# Fitting a minibinder to integration host factor subunit alpha

This site asks one small protein to cover hydrophobic side chains, pair with the backbone of a β-strand and accommodate charges of both signs. The target is integration host factor subunit alpha from Alphaproteobacteria, part of a DNA-bending protein. The binder has 83 residues, arranged as a short strand and four helices. All structures here are computed, and each effect on binding is a call made from a modelled interface, with nothing measured.

Target sequence: MNKTLTRADLAEAIYSKVGISKVESSDIVDQIFEEIILELIDGKSVKLSSFGSFMVRDKKQRIGRNPKTKEEAVINARRVVVFRASKELKNKVIND

Starting binder: DPWEFEFDLDEAIEAFEHSEKPIDYLKKNMPLPDGSERQQQRRAILIIAFLFGRALERRGYSPERIAEAEARLAEALFEELDQ

The two are predicted to dock like this:
Amino acid sequence: MNKTLTRADLAEAIYSKVGISKVESSDIVDQIFEEIILELIDGKSVKLSSFGSFMVRDKKQRIGRNPKTKEEAVINARRVVVFRASKELKNKVIND
Amino acid sequence: DPWEFEFDLDEAIEAFEHSEKPIDYLKKNMPLPDGSERQQQRRAILIIAFLFGRALERRGYSPERIAEAEARLAEALFEELDQ
Repeated sequence: MNKTLTRADLAEAIYSKVGISKVESSDIVDQIFEEIILELIDGKSVKLSSFGSFMVRDKKQRIGRNPKTKEEAVINARRVVVFRASKELKNKVIND
Repeated sequence: DPWEFEFDLDEAIEAFEHSEKPIDYLKKNMPLPDGSERQQQRRAILIIAFLFGRALERRGYSPERIAEAEARLAEALFEELDQ
């Protein structure tokens, strides 16, 4: 039903199914997420050939309205990531 | 574009630091607008397998080994979720 895969599960799959050592498999799992996040923290765009691109956009502080109360509220400045999938990724997901 | 997604960078960083469940994180933050639960899982698995291939590339693995490794990981993760 709601099977949830953890980082430990990823490392085990890499070790047992791909044949990479346990230590390296654990390091790879950490690297997978750290690599993308570190580039985005620097405000850089990340383009991954055949997969897609991640672009950082700055959202300025603005006044928004709470739809329940109609009260105005400050929406703080923040950074968002915009991801755009490549055609290759879309095809892999759609075509099973 | 239904394949273009926007998510909060500060929330993503915090979720990365505290999340033990990367597939659930990807499903939440990069969903398919009209995708079934299985399509959402498949997309998340393929994203992880692709990033795994990138990590192998940086470690100097050959393209043939990378392609095999990506396929093996994706298959393993699909099997885990079907159980």

Each variant makes one swap in the parent sequence, meaning the best design up to that point. Target residues are marked as such, and all others belong to the binder.

## 1. E6Q

Predicted affinity after E6Q stands about level with that of the parent sequence, which keeps E6. On the binder's strand, E6 forms a salt bridge with target K59 and rests against target V80. Glutamine gives up the bridge but touches both V80 and V82 of the target, so the charge pair appears dispensable.

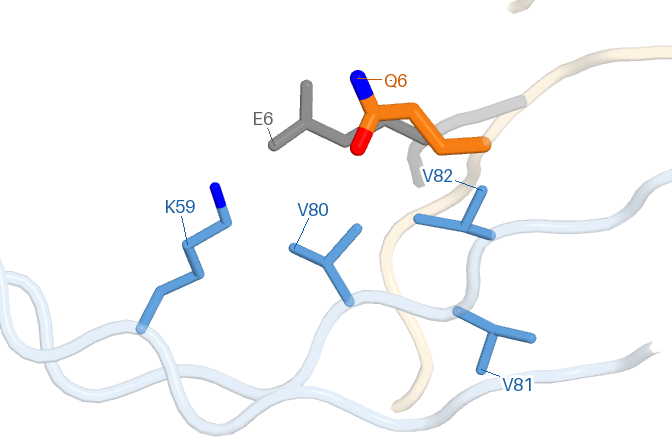
E6Q beside target K59, V80, V81 and V82, with the old side chain in gray, the new one in orange and target residues in blue. Here and below, any dashes link polar atoms that lie close in one sampled model; the discussion ignores those that don't recur across predictions.

## 2. F7I

The F7I variant's modelled affinity seems much the same as the parent's, and F7 stays. Isoleucine loses the ring's packing against target F54 and V81 but retains the backbone hydrogen bond to that valine. β-branched residues suit strands, and the preserved pairing may be enough here.

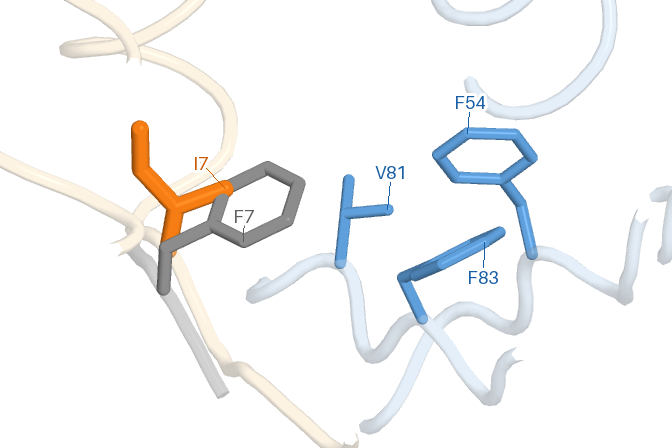
F7I with target F54, V81 and F83.

## 3. F52K

With F52K, the binder is predicted to rank far below the parent sequence, and the swap is dropped. F52 reaches from helix 3 into a hydrophobic cluster of target I14, V18, I20, I28 and I32. The lysine variant cannot be placed reliably on the target, so its contacts are unknown. The likely cost is replacing a well-buried ring with a charge that has no partner in the cluster.

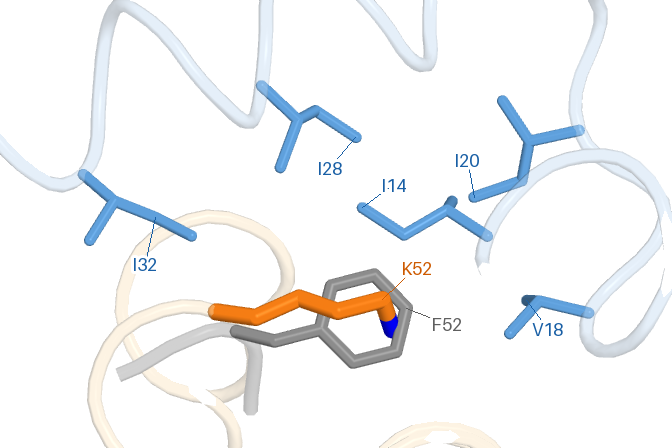
F52K with target I14, V18, I20, I28 and I32.

## 4. S19G

The S19G variant is expected to associate less readily than the parent, so serine remains. S19 lies in the loop after helix 1, where its backbone hydrogen-bonds to target R7. Glycine could offer the same backbone atoms, yet the variant yields no dependable bound arrangement. Added loop flexibility is one possible reason, though there are no contacts to confirm it.

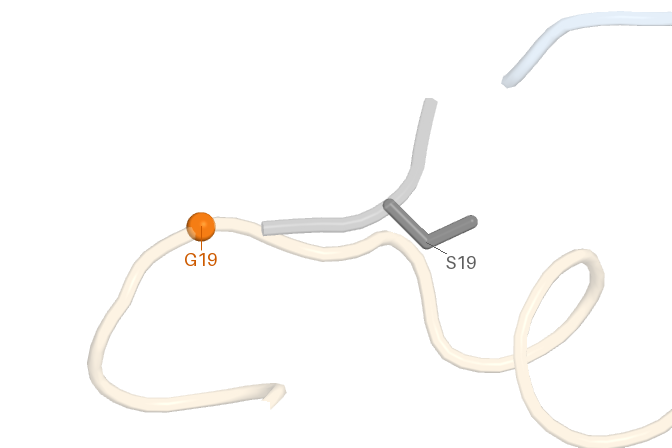
S19G, with the variant laid onto the parent's pose and no target residue near enough to draw.

## 5. W3Q

For W3Q, computed binding roughly stays put, and the parent is unchanged. Near the binder's N-terminus, W3 lies against target A85, K90, V93 and I94. Glutamine keeps only the packing with target K90 and adds a backbone hydrogen bond to target A85, which may offset the lost hydrophobic surface.

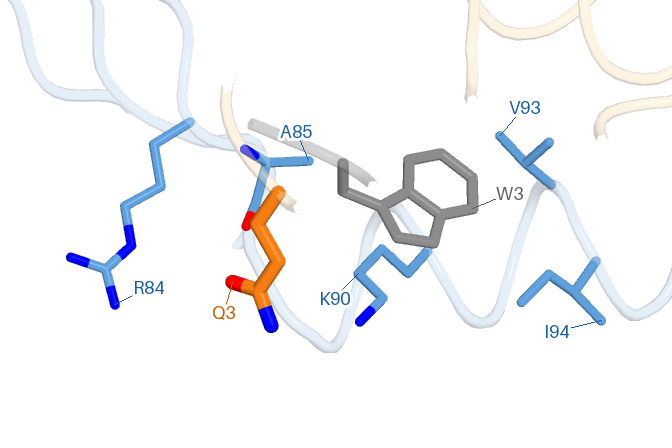
W3Q with target R84, A85, K90, V93 and I94.

## 6. F50K

Following F50K, the binder is predicted to bind more strongly, and this variant becomes the parent sequence. On helix 3, F50 meets target L48 and F51. Lysine preserves both contacts and adds a hydrogen bond to the backbone of target S49. Its hydrocarbon stem and polar tip plausibly suit a spot where nonpolar side chains adjoin accessible backbone. Along the same helix, L51 gains contact with target L48, R54 with target V46, and the A55 backbone hydrogen-bonds to target Q31.

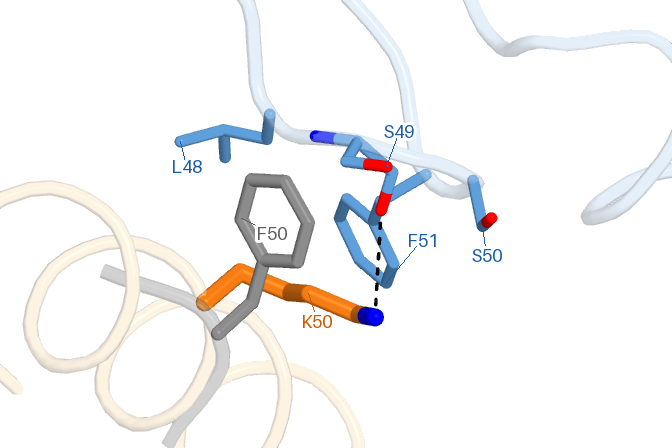
F50K with target L48, S49, S50 and F51.

## 7. A12F

Modelled affinity after A12F stands above the parent's, and the swap is carried forward with F50K. The small A12 on helix 1 only grazes target I37, whereas phenylalanine reaches target L40 and V81. The ring probably fills hydrophobic space left open between the target's helix and strand. Nearby, L9 picks up target V80 and E17 picks up target I37.

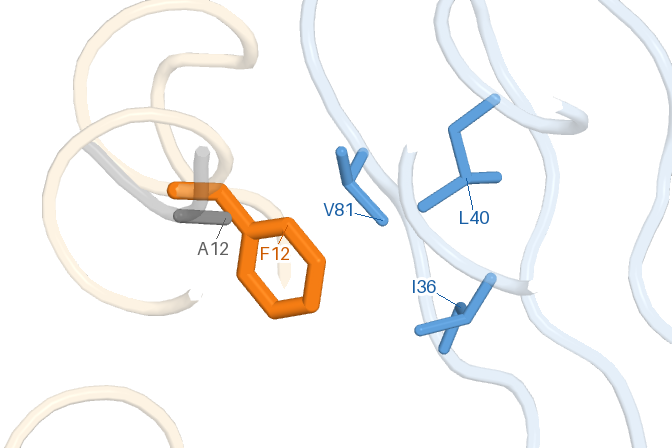
A12F with target I36, L40 and V81.

## 8. F5V

The F5V variant appears about equal to the parent in computed affinity, so F5 is retained. In this parent, F5 engages target F83 through a backbone hydrogen bond, and valine does likewise. Some helix 3 contacts disappear without evident cost. Strand pairing seems to matter more at this position than the ring does.

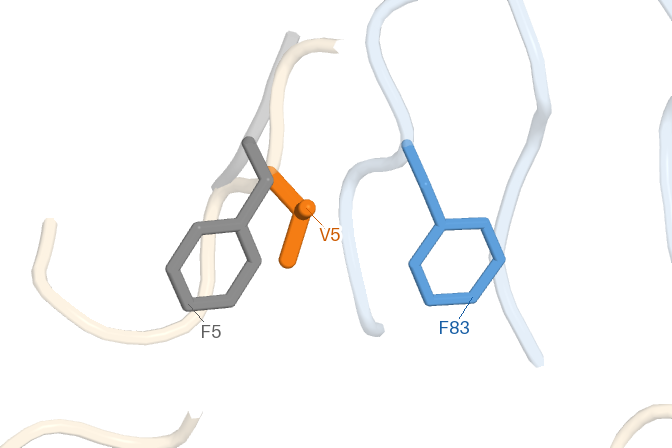
F5V with target F83.

## 9. L9E

With L9E, the design ranks below the parent as a predicted binder and is set aside. L9, at the start of helix 1, hydrogen-bonds to the backbone of target R79 and lies along target R79, V80 and V81. Glutamate keeps all of this and adds a salt bridge to that arginine, while R42 and I47 lose packing elsewhere. Stripping water from a carboxylate beside the valines may cost more than the bridge returns.

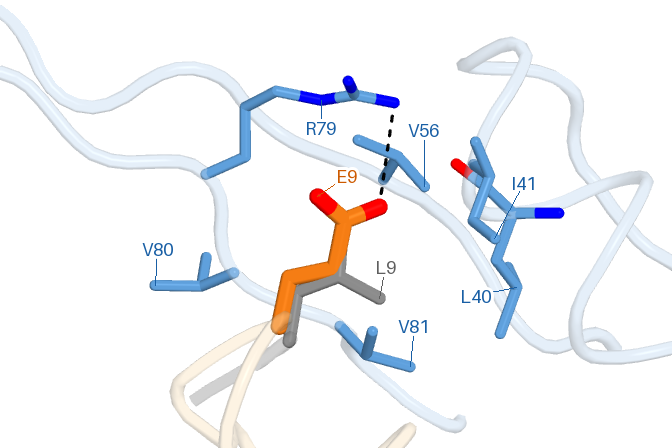
L9E with target L40, I41, V56, R79, V80 and V81.

## 10. E17R

The E17R variant is predicted to associate more readily than the parent, and the swap joins F50K and A12F. E17 on helix 1 touches target I37. Arginine holds that contact and forms a salt bridge with target E34, so the reversed charge probably fits this acidic stretch better. F12 also gains target I36 and F54, and W3 gains a backbone hydrogen bond to target A85, both of which may contribute.

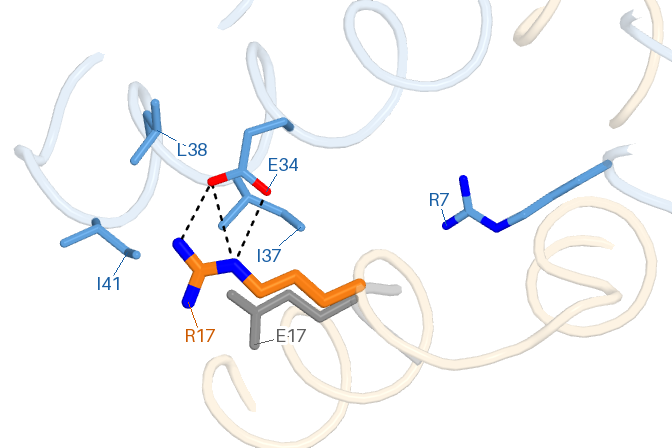
E17R with target R7, E34, I37, L38 and I41.

## 11. F16E

For F16E, computed binding goes down sharply, and F16 stays. This helix 1 ring covers target F33, I36 and I37, while its backbone hydrogen-bonds to target R7. Glutamate keeps that bond and adds a salt bridge to the same arginine, but it loses target I36 and comes close to the negative charge of target E34. Repulsion and a charge pressed against hydrophobic surface likely outweigh the new pairing.

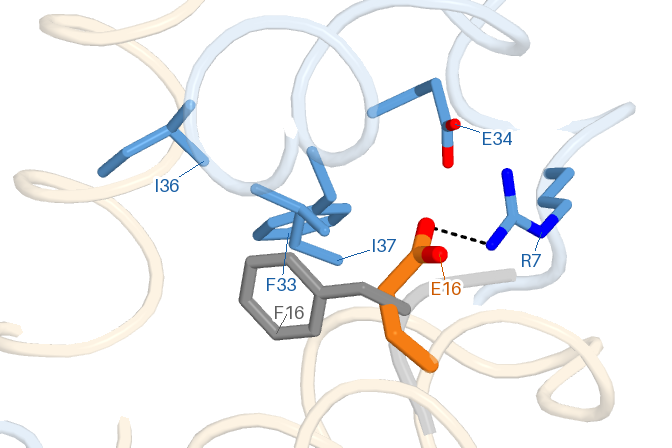
F16E with target R7, F33, E34, I36 and I37.

## 12. F16W

Following F16W, the binder is expected to bind more weakly, so the parent again keeps F16. Tryptophan preserves the contacts with target R7, F33, I36 and I37 and adds a hydrogen bond to the backbone of target F33. Its own contacts therefore do not explain the drop. The larger ring may disturb its neighbours, since F12 loses target F54 and P22 loses target R7.

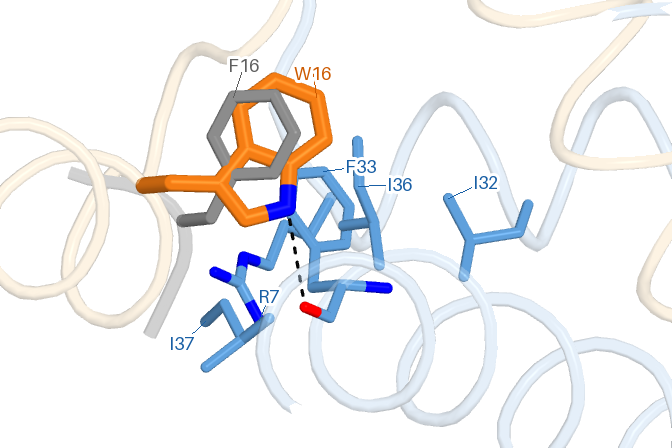
F16W with target R7, I32, F33, I36 and I37.

## 13. E80H

Predicted affinity after E80H is roughly level with the parent's, and the swap is not taken up. E80 on helix 4 forms a salt bridge with target K3 and touches target L5. Histidine loses the bridge and sits against target K3, L5 and D9. Removing a negative charge near that aspartate may balance the loss.

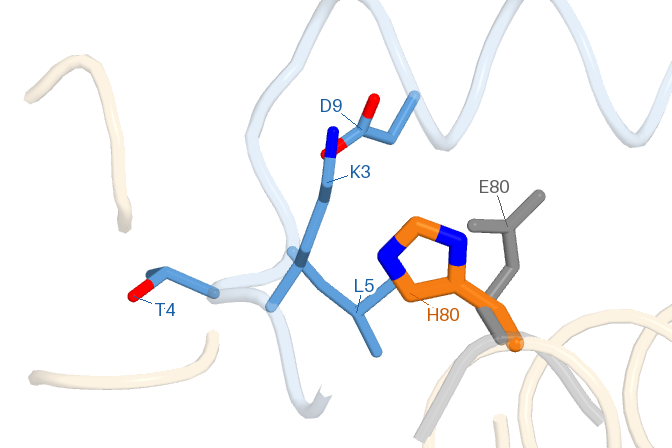
E80H with target K3, T4, L5 and D9.

## 14. R43L

The R43L variant's modelled affinity comes out higher than the parent's, and L43 enters the parent sequence alongside F12, R17 and K50. At this helix 3 position, both arginine and leucine contact target L89 and V93. Leucine presumably covers these nonpolar residues without the cost of partly burying a charge. Neighbouring I47 trades target L48 for target F51, while F12 and M30 lose some packing.

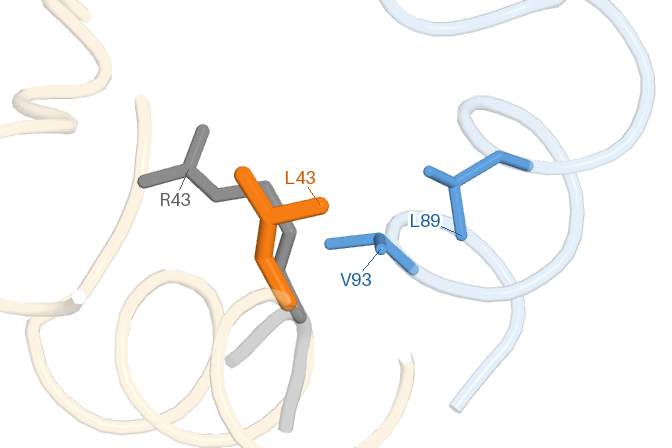
R43L with target L89 and V93.

## 15. D8W

With D8W, the binder is predicted to rank below the parent, which keeps D8. At the end of the strand, aspartate makes only glancing contact with target R78, R79 and V80. Tryptophan lies against target K59, R78 and V80, and D10 and E11 gain salt bridges to target R78. These added contacts do not account for the decline, although a small acid may simply suit such basic surroundings better.

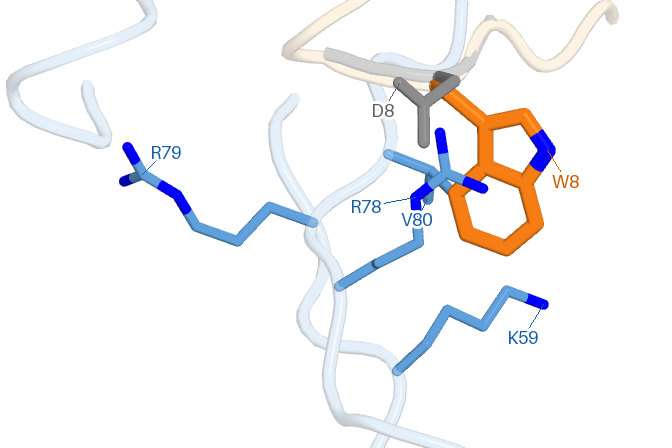
D8W with target K59, R78, R79 and V80.

## 16. R72K

The R72K variant is computed to associate about as readily as the parent, so R72 remains. Either side chain reaches from helix 4 to target V18, and no other contact changes. A long, flexible basic residue of either kind appears to serve.

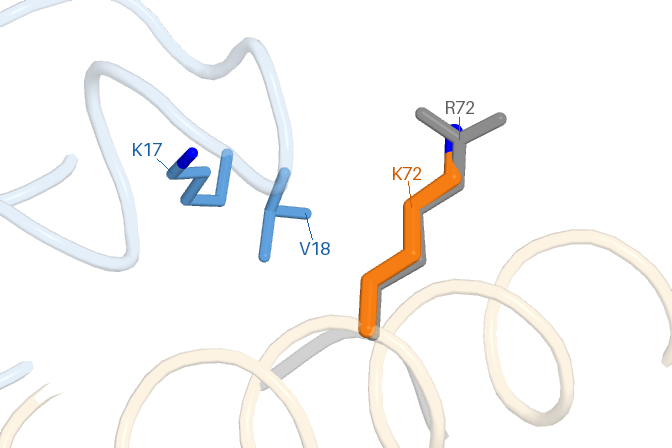
R72K with target K17 and V18.

## 17. R54Y

For R54Y, predicted binding goes down, and the swap is discarded. In this parent, R54 on helix 3 forms a salt bridge with target E39. Tyrosine replaces the bridge with packing against target E35, V46 and L48, while F16, I45 and L73 each lose some hydrophobic contact. The acidic face of this target helix seems better matched by a positive charge than by a ring.

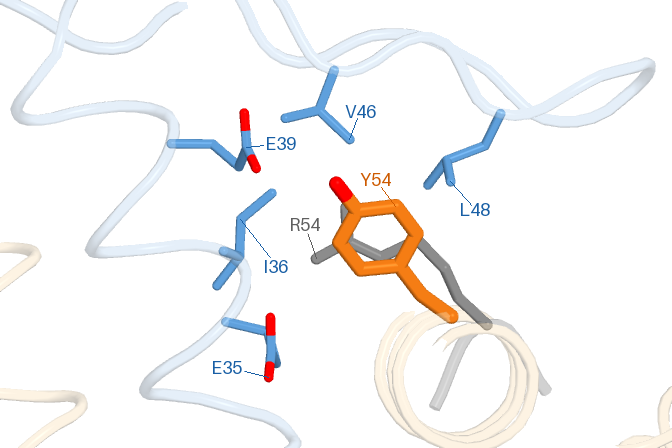
R54Y with target E35, I36, E39, V46 and L48.

## 18. E4K

Following E4K, the binder is modelled to bind about as strongly as before, and the parent stands. On the strand, E4 forms salt bridges with target R57 and R84 and touches target V82. Lysine loses the bridges and rests against target V82 and R84, despite sharing the arginine's charge. D1 also loses its bridge to target K90. Such tolerance suggests that these charge pairs add little, perhaps because water screens them.

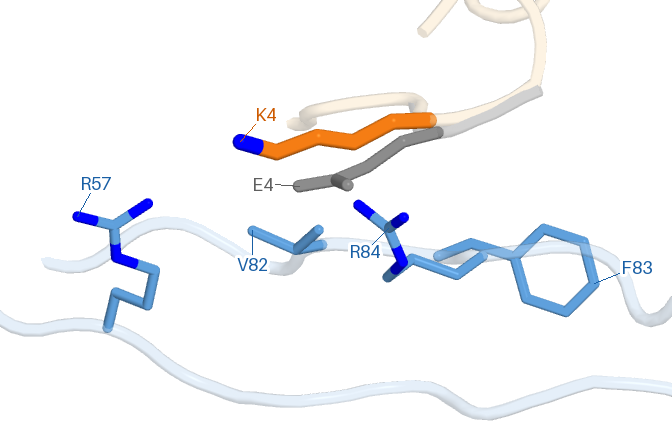
E4K with target R57, V82, F83 and R84.

## 19. E4W

Computed affinity after E4W stands about level with the parent's, and E4 is kept. Tryptophan exchanges the salt bridges for packing against target R57 and R84 and still touches target V82. With acidic, basic and aromatic residues faring alike, position 4 appears permissive.

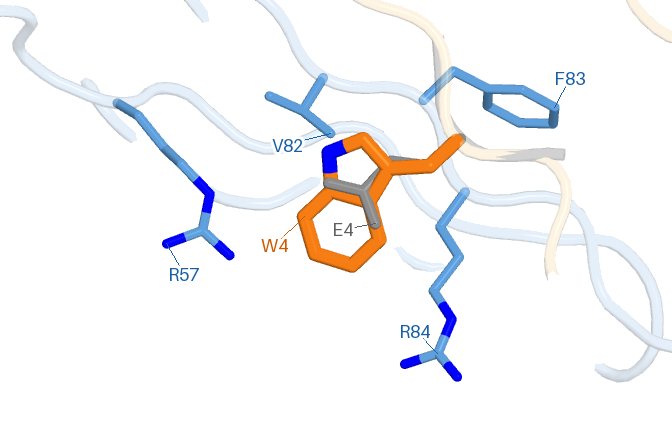
E4W with target R57, V82, F83 and R84.

## The resulting design

The best design overall is variant 14, which carries A12F+E17R+R43L+F50K. It ranks far above the starting binder in predicted binding, and its interface is modelled with confidence.

Final binder: DPWEFEFDLDEFIEAFRHSEKPIDYLKKNMPLPDGSERQQQRLAILIIAKLFGRALERRGYSPERIAEAEARLAEALFEELDQ

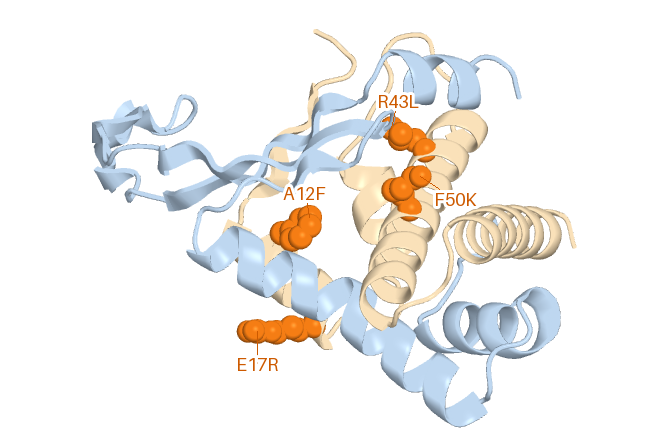
The whole final complex, with the target in pale blue, the binder in pale orange and the side chains that differ from the start as orange spheres.

## What this target wants from a binder

The predictions favor a hydrophobic centre on binder helices 1 and 3. F52 sits among target I14, V18, I20, I28 and I32, and F16 covers target F33, I36 and I37. A charge at either position brings the largest predicted losses, and even tryptophan falls short at 16. Around these, the models prefer leucine at 9, phenylalanine at 12 to reach target L40 and V81, and leucine at 43 against target L89 and V93.

Positive side chains are favored opposite the target's acidic helix, with R17 meeting target E34 and R54 meeting target E39. Lysine is preferred to phenylalanine at 50, where it still packs against target L48 and F51, although its hydrogen bond to target S49 is absent from the final model. The binder's strand pairs with the backbone of target V81 and F83 and tolerates the swaps tried at positions 4 to 7, as do positions 3, 72 and 80.

The predictions argue against charges on the hydrophobic patches at 9, 16 and 52, glycine in the loop at 19, and bulky rings at 8 and 54. They favor side chains whose size and polarity match their surroundings, and an extra salt bridge or more packing does not reliably make up for a poor match.